Student: The target is a bacterial 4Fe-4S ferredoxin-type domain-containing protein.

Target sequence: MAESLNKEKARRAASHPDRPGDRCRAEPGAFRPVVNRNRCEAKGDCVEVCPYQVFEVARIESADFEALSLRGKLKVLVHGRKTAYTPNAAQCQACGLCVVACPEKAIALVPAPAPG

Starting minibinder: SPLIALHIQYLIDVQMEIQQDMQKLQQDKQELQQVQAQLAQAGGAEAAEVAKEVQHAKNNIVQDKERIHDKREEMEVVKRMLAEVKAAEAAQ

In silico complex, binder last:
């Protein structure tokens, strides 16, 4: 089992009173994190706390940049043209650590789209 | 200029966020004082539980200070970008 890159930050997130999903973990793939890129500042707390390595901070792709609000475009440029992606979203178990660890509150857990 | 206006509005918005964060910091400091007073009167297992609340309040204060620091640094970056935009438009 993979563990968080920053165990102390993960422990603080786990004890956070606003953490969703405390008693009801979900099967992998039932929920996925969604990043609000207009709020994301690419600080990487989500990468550090996620025990399943769902997130990656990377250079923002052109389509995602074009979809930002004008303020969101400036924010991304100010923070080095990077944003959080979820390449391993299928590994998410809805533990809620990323939701409470993000200093910008840019991450929400949503049900994964139903197949077909 | 639309670009100059965008940068100025961004600075205004961040300054407002700093003011809100400073209010949150003050509230969290008051919460810490309250839970520390509770700890002084608690005994046994109750004291251990209240001590966790004290640590949570301390963590909130650290996070508030980090957010304020980061936003002040962000303002300096945007101020530099604004100066560059003004210089580029003046050179047209």
């Amino acid at each position: 089992m993979a563990e968080s890159l920053n165990k102390e930050k993960a422990r603080r997130a786990a004890s956070h009173p606003d953490r969703p999903g405390d008693r009801c973990r979900a099967e992998p793939g039932a929920f996925r994190p969604v990043v609000n890129r207009n709020r994301c500042e690419a600080k990487g707390d989500c990468v550090e706390v996620c025990p399943y390595q769902v997130f990656e901070v990377a250079r923002i792709e052109s389509a995602d940049f074009e979809a930002l609000s004008l303020r969101g475009k400036l924010k991304v440029l100010v923070h080095g043209r990077k944003t959080a992606y979820t390449p391993n979203a299928a590994q998410c178990q809805a533990c809620g650590l990323c939701v409470v660890a993000c200093p910008e509150k840019a991450i929400a857990l949503v049900p994964a789209p139903a197949p077909g | 200029s639309p670009l100059i206006a965008l940068h100025i509005q961004y600075l205004i918005d961040v300054q407002m966020e700093i003011q809100q964060d400073m209010q949150k910091l003050q509230q969290d400091k008051q919460e810490l004082q309250q839970v520390q007073a509770q700890l002084a009167q608690a005994g046994g297992a109750e004291a251990a539980e209240v001590a966790k609340e004290v640590q949570h309040a301390k963590n909130n204060i650290v996070q508030d200070k980090e957010r304020i620091h980061d936003k002040r640094e962000e303002m300096e970056v945007v101020k530099r970008m604004l100066a560059e935009v003004k210089a580029a438009e003046a050179a047209q």

All structures and effects here are predicted, and none rests on measured binding.

Is Leu6Phe + Val14Thr + Asn59Leu predicted to help or hurt?

Tutor: It hurts badly. In the starting design, binder Leu6 rests on target Leu70, Val14 grazes target Arg71, and Asn59 lies against target Arg12. The variant has no reliable placement, so the damage cannot be traced to one mutation.

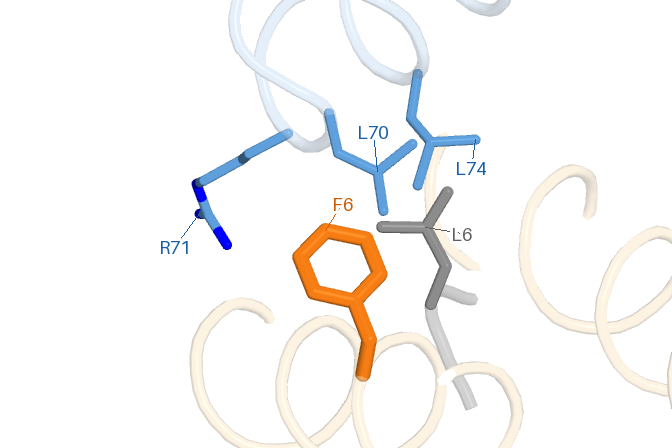
Leu6Phe near target Leu70, Arg71 and Leu74, with the old side chain gray, the new one orange and target residues blue. In every panel, a dashed line is a polar contact in that particular model; the discussion ignores those that don't recur across predictions.

Student: Say whether Gln63Met + Glu76Gln hurts or helps predicted binding.

Tutor: It helps, and this variant becomes the incumbent. Both positions are on the binder's second helix, and neither touches the target consistently before or after, so contacts leave the gain unexplained.

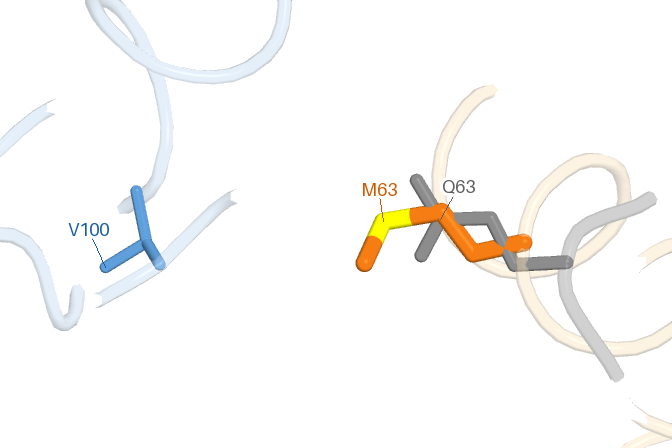
Gln63Met near target Val100.

Student: Going by the predictions, would I regret ordering Leu6Asn + Val77Pro?

Tutor: Probably; the variant is far worse, with no dependable pose. Binder Leu6 sits against target Leu70 and Leu74, and binder Val77 against target Val78. Asparagine is polar for such greasy partners, and proline can disrupt a helix, so either could be responsible.

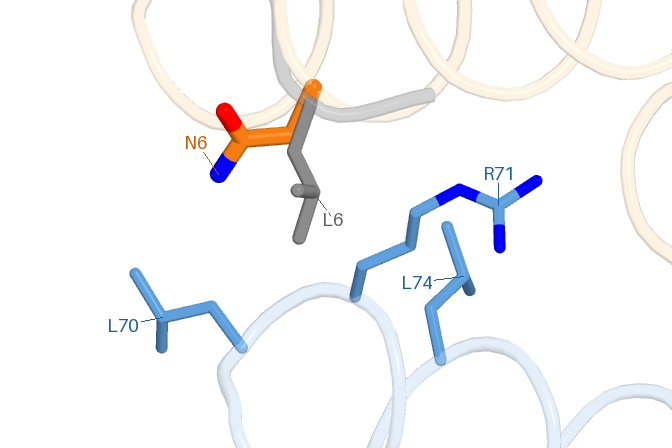
Leu6Asn laid onto the earlier pose, near target Leu70, Arg71 and Leu74.

Student: Is Tyr10Phe + Val78Met + Met81Tyr expected to bind better than the incumbent, worse, or the same?

Tutor: Much worse. Binder Tyr10 lies against target Arg71, Leu74 and Lys75, while binder Val78 and Met81 meet the target's own Val78. The replacements remain largely hydrophobic, yet the docking becomes uncertain, which suggests that shape or the Tyr10 hydroxyl matters too.

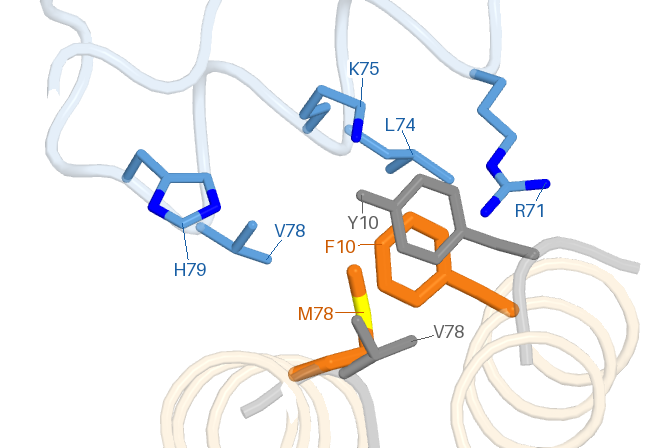
Tyr10Phe and Val78Met near target Arg71, Leu74, Lys75, Val78 and His79.

Student: Does His7Tyr + Glu74Ser + Val78Ile help or hurt in the predictions?

Tutor: It hurts greatly. Binder Tyr7 keeps the histidine's contact with target Leu74. Binder Glu74 sits by target Glu41 and His79, whereas Ser74 touches target Leu77 and hydrogen-bonds to its backbone. Binder Ile78 moves from target Val78 to Leu74 and Leu77, and binder Tyr10 picks up target Val78. The binder seems to slide into a poorer fit.

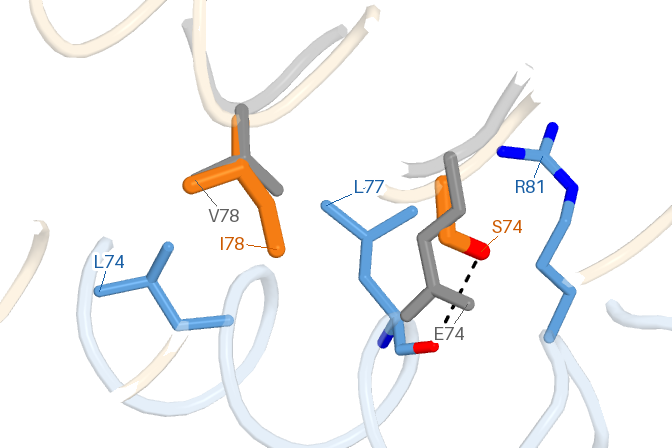
Glu74Ser and Val78Ile near target Leu74, Leu77 and Arg81, with the old binder laid onto the new pose.

Student: Tell me whether Leu6Phe + His56Tyr is expected to hurt or help.

Tutor: It hurts severely, leaving no trustworthy complex. Larger rings replace binder Leu6, against target Leu70 and Leu74, and binder His56, against target Pro17. Both variants with Phe6 fare badly, hinting at crowding, though that mutation never appears alone.

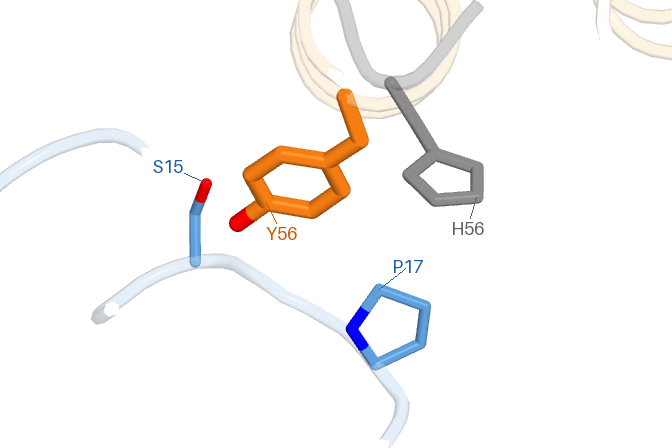
His56Tyr near target Ser15 and Pro17.

Student: Would the predictions make me regret Glu17Leu + Glu74Gln?

Tutor: Probably; binding looks far worse, and the pose is unresolved. Leucine cannot keep binder Glu17's salt bridge to target Arg71. Glutamine removes binder Glu74's negative charge beside target Glu41, but any relief there fails to rescue the pair.

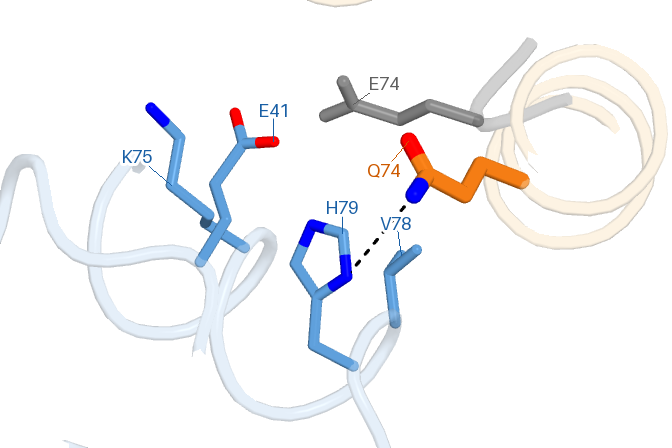
Glu74Gln near target Glu41, Lys75, Val78 and His79.

Student: Is Asn59Asp + Met63Trp + Met75Arg predicted to be better, worse, or the same?

Tutor: Better, and all three mutations pass into the new incumbent. Binder Asp59 keeps the contact with target Arg12 and adds a salt bridge to target Arg11, despite nearby target Glu8. Binder Trp63 reaches target Arg12 and His16, where methionine has no lasting partner. Binder position 75 still makes no regular contact. The salt bridge and the broad ring are both plausible contributors.

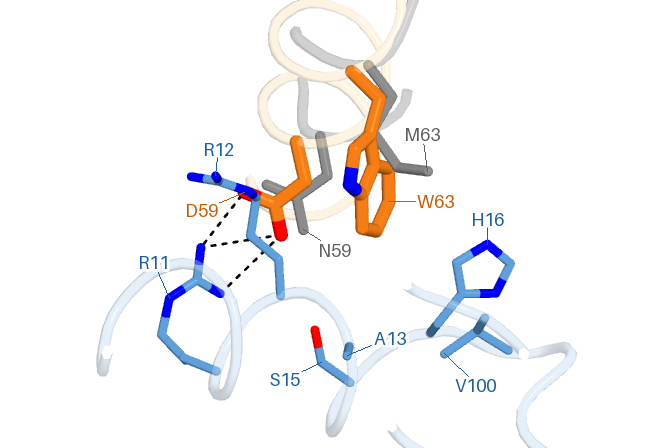
Asn59Asp and Met63Trp near target Arg11, Arg12, Ala13, Ser15, His16 and Val100.

Student: Should I expect Tyr10Met + Asp59Glu + Asp70Leu to help or hurt?

Tutor: Expect it to hurt a lot, with no convincing docking. The binder loses Tyr10's ring against target Arg71, Leu74 and Lys75, lengthens the acid paired with target Arg11, and trades Asp70 beside target Lys43 for a hydrophobic residue. Any of these might matter.

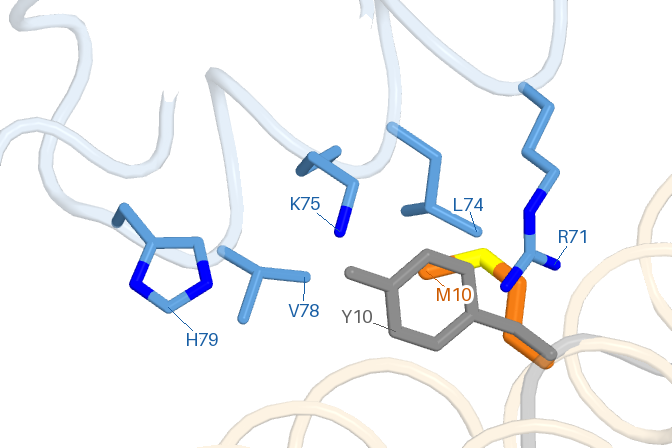
Tyr10Met laid onto the earlier pose, near target Arg71, Leu74, Lys75, Val78 and His79.

Student: Say whether Tyr10Glu + Glu74Asp hurts or helps computed binding.

Tutor: It hurts heavily. Binder Glu10 forms salt bridges with target Arg71 and Lys75 and still touches target Leu74. Binder Asp74 pairs with target Lys43 and stays by Glu41 and His79, but loses the glutamate's hydrogen bond to His79. The new charge pairs apparently cannot make up for the ring, that hydrogen bond, or both.

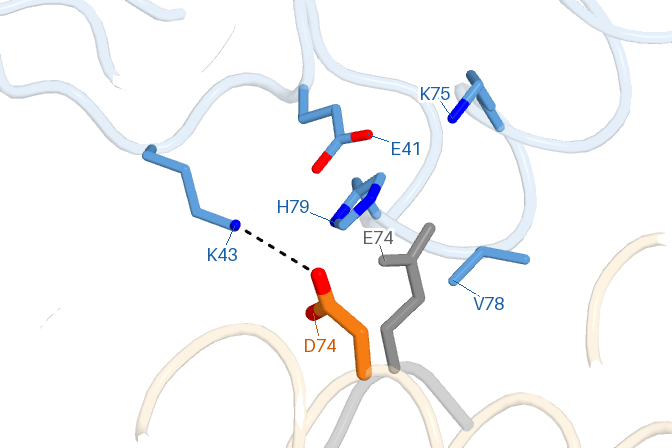
Glu74Asp near target Glu41, Lys43, Lys75, Val78 and His79.

Student: On predicted binding, is Glu66Arg + Glu74Gln an order I'd regret?

Tutor: Probably; it is worse. Binder Glu66 pairs with target Arg12, while Arg66 pairs with target Asp45 and comes near the like charge of target Lys9. Binder Gln74 hydrogen-bonds to target Glu41 and touches target Val78 and His79, but no longer hydrogen-bonds to His79. The original partnerships may be worth more than their replacements.

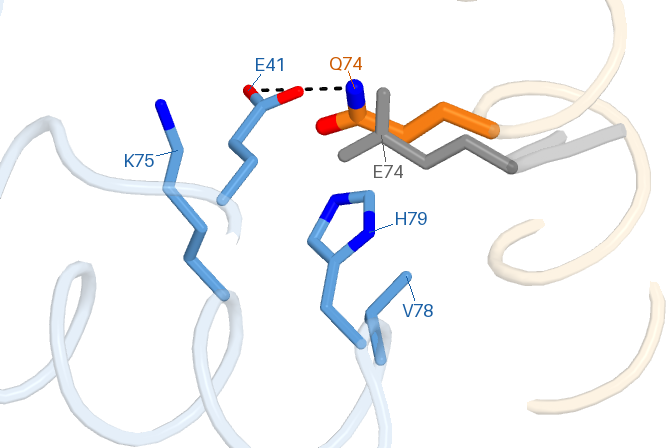
Glu74Gln near target Glu41, Lys75, Val78 and His79.

Student: Does Leu6Val + Glu74Asn come out better, worse, or the same in the predictions?

Tutor: Far worse. The shorter binder Val6 keeps target Leu70 but exchanges target Leu74 for Arg71. Binder Asn74 leaves target His79 to hydrogen-bond with target Glu41 and Lys43. Binder Tyr10 also loses target Lys75, and the two chains' Val78 residues separate, so the packing seems to loosen across both binder helices.

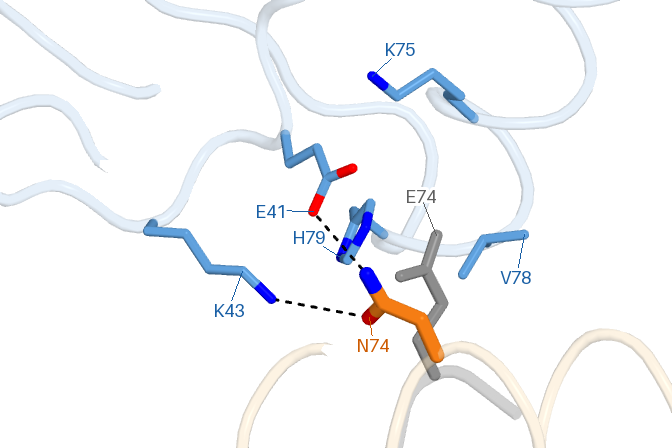
Glu74Asn near target Glu41, Lys43, Lys75, Val78 and His79.

Student: Is Gln9Glu + Ala83Glu expected to help or hurt?

Tutor: Neither; it is about level, and the incumbent stays. These binder positions, one on each helix, have no persistent target contact with either side chain, which probably explains why the added charges matter little.

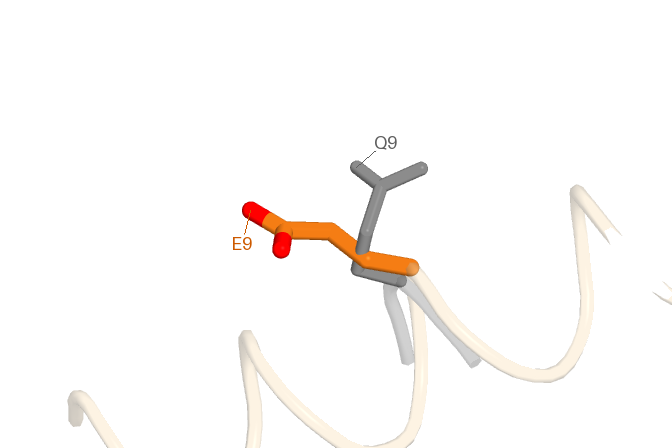
Gln9Glu, with no target residue close enough to be drawn.

Student: Tell me whether Tyr10Glu + Trp63Leu + Val77Ile hurts or helps modelled binding.

Tutor: It hurts sharply, and no credible pose emerges. The binder gives up Tyr10's ring on target Arg71, Leu74 and Lys75 and Trp63's ring on target Arg12 and His16, while enlarging Val77 against target Val78. Every variant replacing Tyr10 does poorly, which makes it a suspect, though other mutations always accompany it.

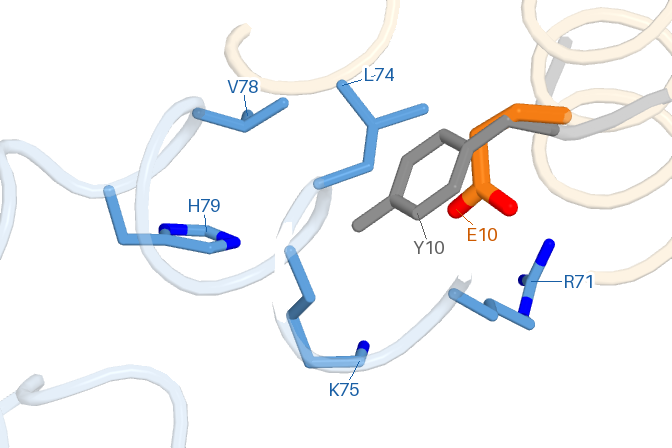
Tyr10Glu laid onto the earlier pose, near target Arg71, Leu74, Lys75, Val78 and His79.

Student: Do the predictions say I'd regret Asp13Asn + Asp59Asn?

Tutor: Probably; binding gets worse. Binder Asn13 only brushes target Arg71, losing the aspartate's salt bridge. Binder Asn59 keeps target Arg12 but loses the bridge to target Arg11, along with the repulsion from target Glu8. Since the shapes hardly change, charge is the likely cause, at one position or both.

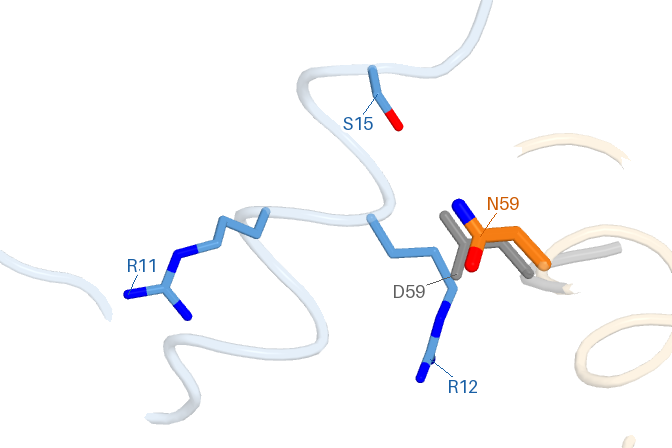
Asp59Asn near target Arg11, Arg12 and Ser15.

Student: Is Trp63Met + Asp64Pro predicted to be better than the incumbent, worse, or the same?

Tutor: Better, and both mutations are kept. Binder position 63 leaves target Arg12 and His16 for target Ala101 and Pro103. Binder Arg67 gains a hydrogen bond to target Pro103's backbone and a salt bridge to target Glu104, and binder Lys71 pairs with target Glu41, while binder Glu66 loses its bridge to target Arg12.

Binder position 64 has no regular contact either way. An earlier incumbent has Met63 without these partners, so the proline may reshape the helix to reach them, although no variant isolates that effect.

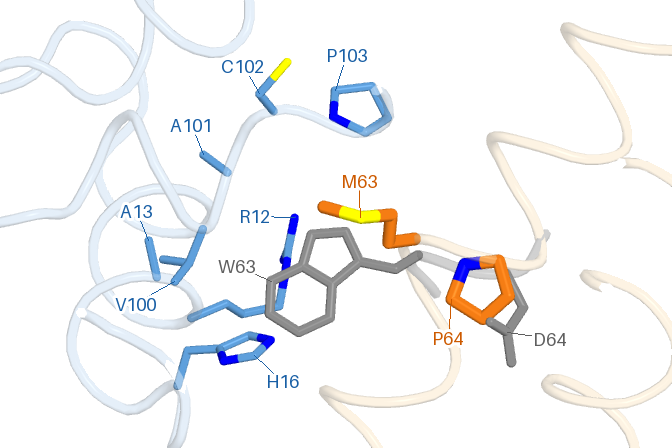
Trp63Met and Asp64Pro near target Arg12, Ala13, His16, Val100, Ala101, Cys102 and Pro103.

Student: Which design is best overall?

Tutor: That last variant, which carries Asn59Asp + Gln63Met + Asp64Pro + Met75Arg + Glu76Gln relative to the start. It is predicted to bind far better than the starting design, with a confidently modelled interface.

Final sequence: SPLIALHIQYLIDVQMEIQQDMQKLQQDKQELQQVQAQLAQAGGAEAAEVAKEVQHAKDNIVMPKERIHDKREERQVVKRMLAEVKAAEAAQ

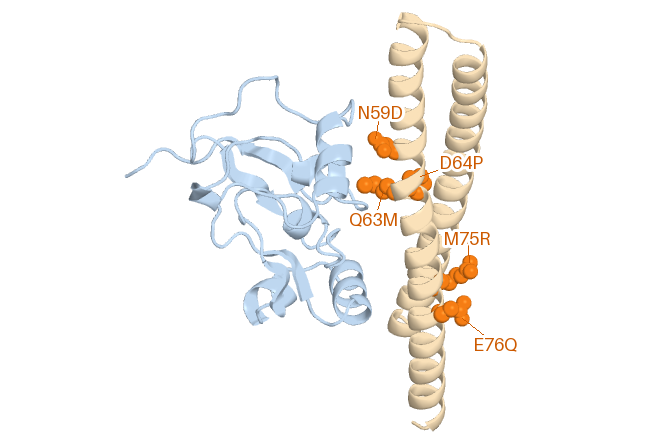
The final complex, with the target pale blue, the binder pale orange and side chains that differ from the start as orange spheres.

Student: What does this target want from a binder?

Tutor: The predictions favor close packing along the target helix carrying Leu70, Leu74 and Val78. The binder supplies leucine at 6, histidine at 7, tyrosine at 10, valines at 77 and 78, and methionine at 81. Elsewhere, binder His56 covers target Pro17, Val62 meets target Arg12, and flexible Met63 suits target Ala101 and Pro103.

They also favor matched charges around that packing: binder Asp13, Asp59 and Asp70 facing target Arg71, Arg11 and Lys43 respectively, and binder Arg67 and Lys71 facing the acidic patch of target Glu104 and Glu41. Binder Glu74, hydrogen-bonded to target His79, appears worth keeping despite nearby target Glu41.

The predictions argue against replacing binder Leu6, Tyr10 or Glu74, putting proline at 77, or neutralizing Asp13 and Asp59 together. Because mutations come in groups, these preferences are inferences, and the best-supported course is to preserve the hydrophobic packing while refining the middle of the binder's second helix.